Designing a minibinder against Cas4

The target is the CRISPR-associated protein Cas4 from Saccharolobus shibatae.

Target sequence: MYVTDLLYCPLKPRLREKFKELTYAEAYNPSTLHGSLIHESVERILVEELNAEVEVPVSKEITIDGEVYKLIGRIDARKDNTIIEIKTSKSDVGIPREEHMLQLKIYINMLNASYGILLYITPDRITEFYVDTGITDDKLAELAQDYIYARHTPKHDWECKYCVFAKVCPHKVNVNEGKDAS

Starting binder: MKIDSIEVRFDEPNGVADVTITIGRDPDSDEVTVRRTIDFSPKDGRPPTLEDKLRFAIRQGQEGLAYIEEFRAR

A model of the two together, with the target as the first chain:
Amino acid sequence: MYVTDLLYCPLKPRLREKFKELTYAEAYNPSTLHGSLIHESVERILVEELNAEVEVPVSKEITIDGEVYKLIGRIDARKDNTIIEIKTSKSDVGIPREEHMLQLKIYINMLNASYGILLYITPDRITEFYVDTGITDDKLAELAQDYIYARHTPKHDWECKYCVFAKVCPHKVNVNEGKDAS
Amino acid sequence: MKIDSIEVRFDEPNGVADVTITIGRDPDSDEVTVRRTIDFSPKDGRPPTLEDKLRFAIRQGQEGLAYIEEFRAR
């Protein structure tokens, strides 16, 4: 299971596997491509300025109901015992985002890191949020159970409006509001 | 005492960067904000690039974090 799969609707990874063509269309979205290019540039600068490691693979074994699962993630950047998560966005309304902070806190737990930095790159400013506390093992297990048993579909009220799988999803919400969801 | 956030807002017309540092203090959790305005202009007078801004912001974070780590080590 992937760390990012714990942050959002548990149906999304399942639908992604079944409807790979829709994932391809998402990858060609100009907004997604633009964010990815900025993200790569930020990582290069972190290497140059901090001698940071980038794209660092991480894993942790967790046991849920007697079964062993491997939680897999990738750290955007790391300098010594500090983790950096990079977010690019056209808007900085409502930062730090709950799901972004949770992702960082999961990585802090997985690595026993001293700090995490949530780094936002937005048009008007560059903002760093500092976190020194990861999630607990009990909370991580709860998130993993939500994924394994497909609980909270979606996790956030806003997800289905932006989900590329909404028109093929049996559990989509706000279908009476969205013409495309019908 | 710990840093909660560092915000760097760039004011290109005036050649400055506004650095806002927010500090939390548990359990007396009154949030403290420190603001500084720092000259930030490339030598050749061109507008700063995104790379210039990122390097500046990273250095501000490095300085803040190093200061807090030194304090915590006491």

Every structure and binding effect here is predicted by computation rather than measured.

Would E7Q+K53I+A57R be considered affinity-maturing? No, predicted affinity erodes severely. Originally, the binder's strand residue Glu7 forms a salt bridge with target Arg125, while helix residues Ala57 and, faintly, Lys53 touch target Ile126. A bulky arginine may crowd that spot, but the mutant cannot be placed reliably, and no single substitution can be blamed.

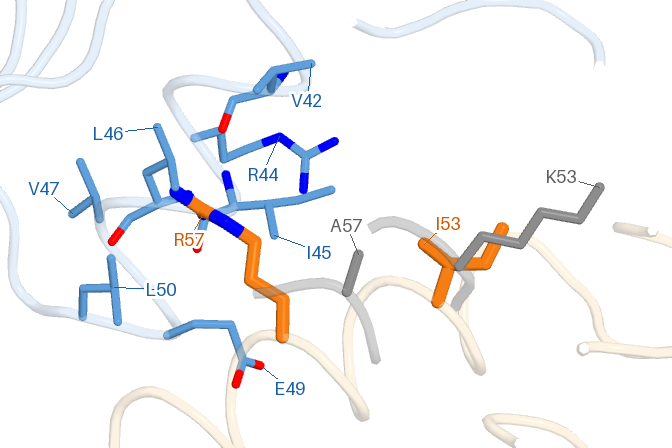
A57R and K53I on the earlier design's pose near target Ile45, Leu46 and Glu49, with old side chains gray, new ones orange and target residues blue. These views use one predicted model apiece and draw its polar contacts as dashes; the text follows the consensus of the predictions, so the two can differ.

Does I3L+E7D leave binding unchanged? No, predicted binding goes up, making this the running best. Leu3, in the binder's opening loop, rests against target Tyr130 as isoleucine did. The shorter Asp7 keeps the bridge to target Arg125 and adds a hydrogen bond to Thr127, which may help, though the substitutions share the credit.

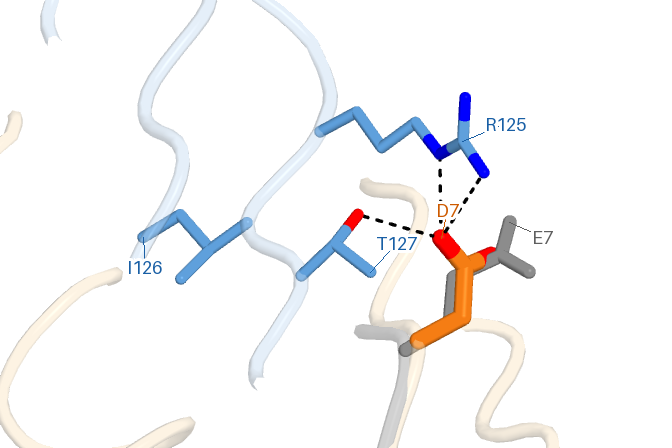
E7D beside target Arg125, Ile126 and Thr127.

Verdict on D7R? Neutral, by prediction, so Asp7 stays. Arginine gives up the salt bridge and the bond to target Thr127, and lies against target Arg125 despite their like charges. Apparently an acid is optional here.

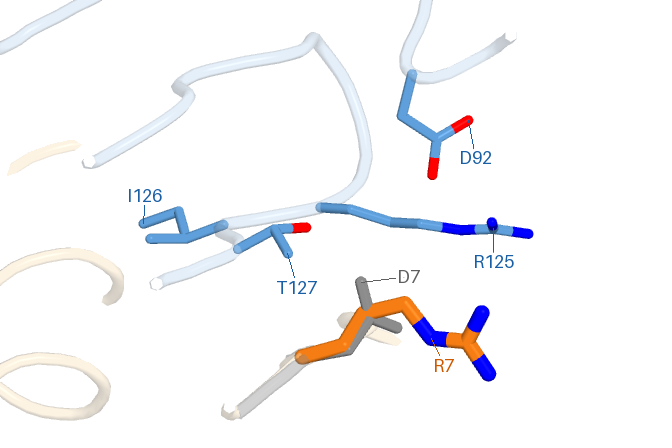
D7R beside target Arg125 and Thr127.

Does L3V+F10L+I58L compromise binding? Yes, predicted binding is badly compromised. Binder Val3 still meets target Tyr130, but strand residue 10 loses its contact with target Ile126 and its backbone bond to Asp124. On the binder's helix, Leu58 trades target Glu49 and Leu50 for Ile45 and Leu119. Losing the aromatic ring is one plausible cause among several.

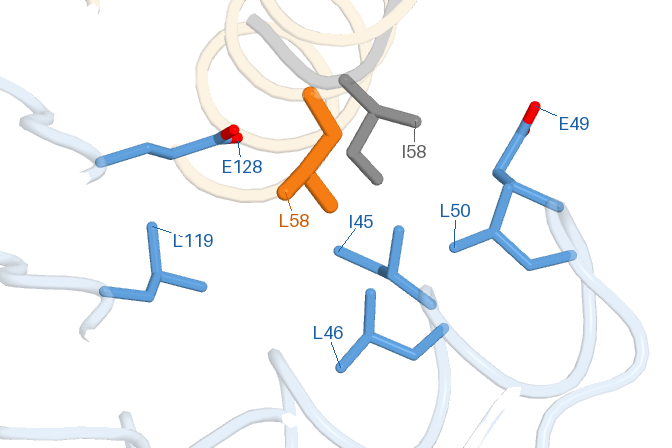
I58L among target Ile45, Leu46, Leu50 and Leu119.

So if we introduce V8N, does binding go down? No, it is predicted to go up, and this mutant becomes the running best. Binder Val8 had a backbone bond to target Ile126; Asn8 has no stable partner. The binder shifts, its opening residues releasing the target while Glu31 reaches target Lys105 and Thr33 meets Phe129 and Val131. Its third strand now pairs with the target, though why asparagine favors this is unclear.

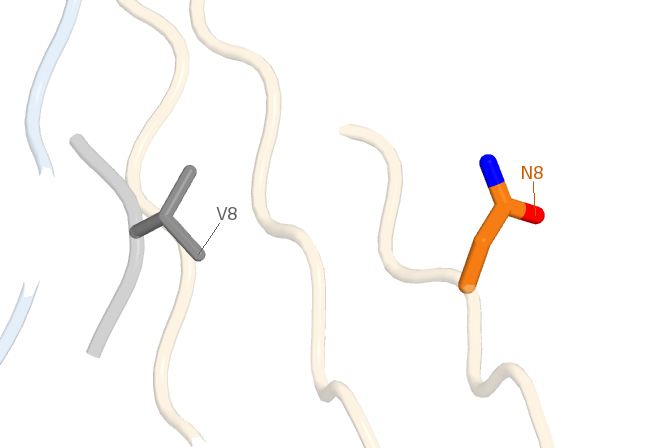
V8N, with the old binder laid onto the new pose.

How does D4N compare with the running best in affinity? It matches closely in the prediction and is not kept. Binder Asp4 was free of the target, whereas Asn4 makes a backbone bond to target Tyr130. The first strand returns as the Glu31 and Thr33 contacts go, perhaps an even trade.

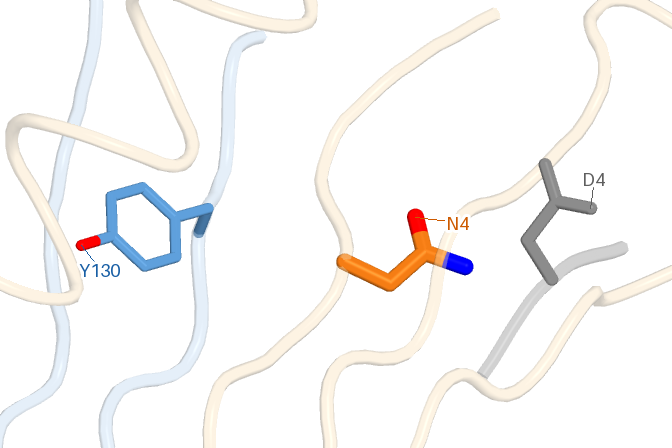
D4N beside target Tyr130, with the old binder laid onto the new pose.

Would R36N+K53F+R55Y mature affinity? No, computed affinity falls steeply. Binder Arg36, on the third strand, had bridged to target Glu128, and helix residue Arg55 to Glu48 and Glu49; Lys53 only grazed the target. No trustworthy pose emerges. Removing positive charges that face acids is a likely cause, although none is tested alone.

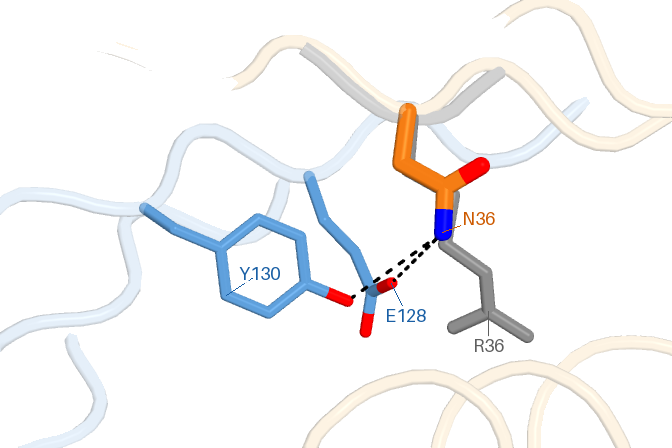
R36N beside target Glu128 and Tyr130.

Is binding unchanged by F40L? No, predicted binding goes down sharply. The binder's loop residue Phe40 only brushes target Ile126, and leucine loses even that. The neighboring bridge from binder Asp39 to target Arg125 also disappears, so the ring may hold the surrounding structure in place.

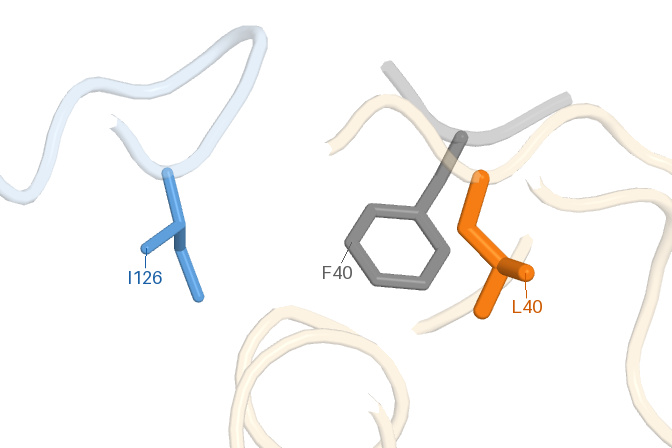
F40L near target Ile126.

And the verdict on E51F? Predicted to be neutral, and left behind. The binder's helix exchanges a salt bridge to target Arg44 for ring contacts with Ser41 and Ile45, and the first strand re-engages. Nonpolar contact may compensate for the lost charge pair.

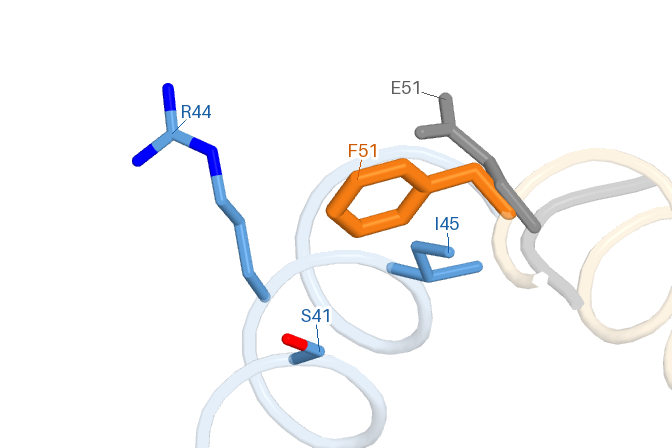
E51F beside target Ser41, Arg44 and Ile45.

Can you tell whether I38F compromises binding? It does, heavily, in the prediction. Ile38, on the binder's third strand, makes a backbone bond to target Ile126. Phenylalanine touches that residue but loses the bond, suggesting that its bulk disturbs strand pairing.

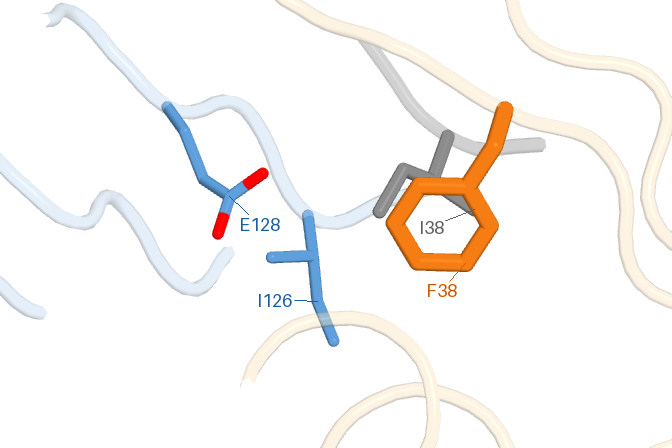
I38F beside target Ile126 and Glu128.

If we introduce I68K, does binding go down? Yes, modelled binding drops. Ile68, late in the binder's helix, nestles against target Tyr115, Tyr130, Val131 and Asp132. Lysine merely skims the tyrosines as the pose shifts toward the first strand. A charged tip probably suits this largely hydrophobic patch poorly.

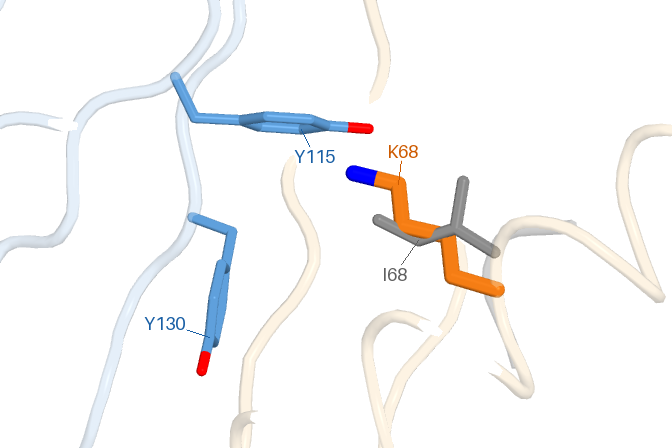
I68K near target Tyr115 and Tyr130, with the old binder laid onto the new pose.

How does the D11E mutant measure up to the running best? Its predicted affinity is about the same, so Asp11 remains. Neither acid at this first-strand position holds a target contact, and binder Glu69 lets go of target Tyr115 at no evident cost.

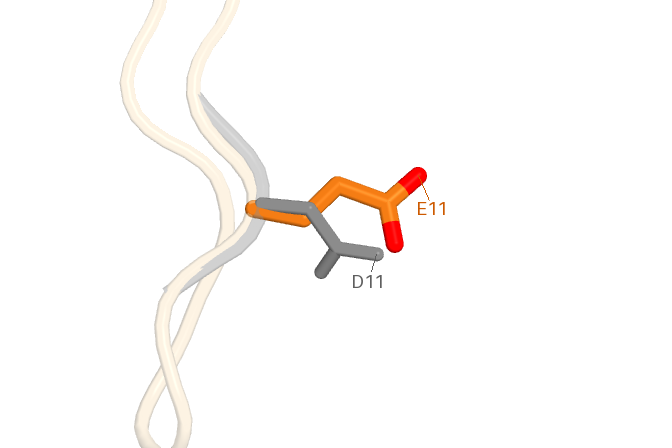
D11E on the binder's first strand.

Would K2R+I6V+L54V count as affinity-maturing? Yes, it matures predicted affinity and becomes the running best. Binder positions 2 and 6 had been disengaged. Now Arg2 bridges to target Asp132, and Val6 bonds to the backbone of Glu128 and leans on Tyr130. Helix residue Val54 retains leucine's target partners, Val42, Ile45, Ile121 and Ile126. The first strand pairs up again, possibly explaining a gain that belongs to the substitutions jointly.

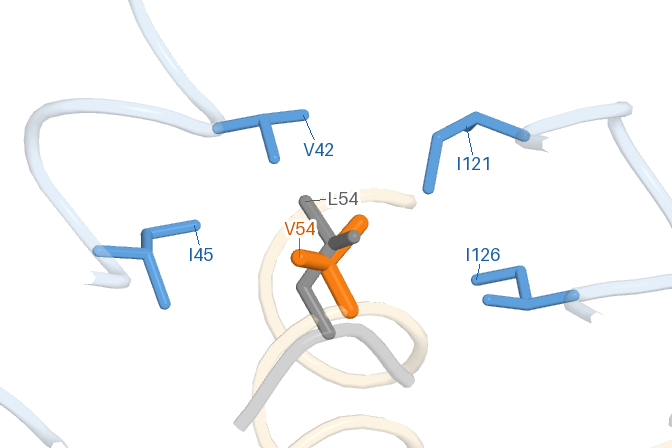
L54V among target Val42, Ile45, Ile121 and Ile126.

Does F10M leave binding as it is? No, predicted binding plunges. Binder Phe10 lies against target Asp124 and Ile126, with a backbone bond to Asp124. Methionine keeps none of this, and the pose shifts. Together with the earlier leucine mutant, this suggests that a hydrophobic chain cannot replace the flat ring.

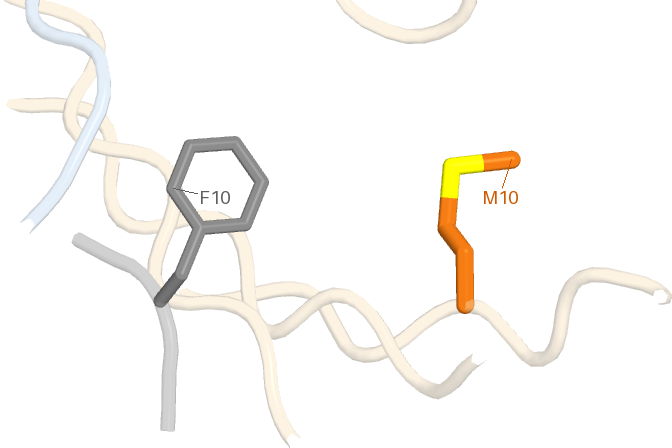
F10M, with the old binder laid onto the new pose.

What is the verdict on L3D+S5I? Detrimental, as predicted by the model. Binder Leu3 had touched target Pro96 and Phe129, and Ser5 touched Phe129. Neither replacement stays in contact, and the binder shifts, losing backbone bonds to target Glu128 and Tyr130. Aspartate seems ill suited to those nonpolar partners, but Ile5 may contribute too.

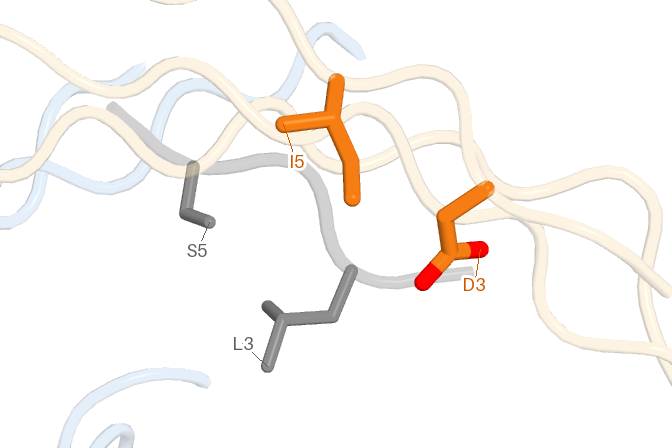
L3D and S5I, with the old binder laid onto the new pose.

The best design overall carries K2R+I3L+I6V+E7D+V8N+L54V. It is predicted to bind far better than the start, with a confidently modelled interface.

Final binder: MRLDSVDNRFDEPNGVADVTITIGRDPDSDEVTVRRTIDFSPKDGRPPTLEDKVRFAIRQGQEGLAYIEEFRAR

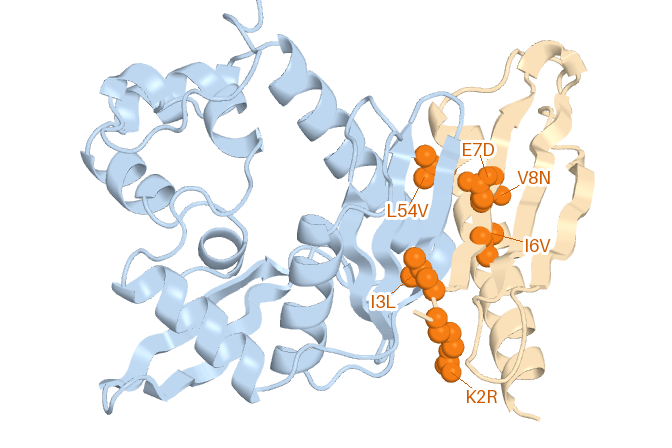
The final complex, target pale blue and binder pale orange, with changed side chains as orange spheres.

So what does this target want? The predictions favor a binder strand whose backbone pairs with target Asp124, Ile126, Glu128 and Tyr130, here through Phe10, Asn8, Val6 and Asp4. They favor an aromatic ring at binder position 10 and a nonpolar residue at 3. Along the binder's helix, hydrophobic residues at 54 and 58 cover the patch around target Ile45, and those at 65 and 68 cover Tyr130. Binder Arg2 and Arg55 complement target acids, though neither is tested alone, while positions 7 and 51 tolerate quite different side chains.

The predictions argue against replacing the binder's Phe10 or Phe40 with aliphatic chains, enlarging Ile38, or putting lysine at 68. More tentatively, they discourage an acid at 3, bulk at 57, and removing the arginines that face the target's glutamates.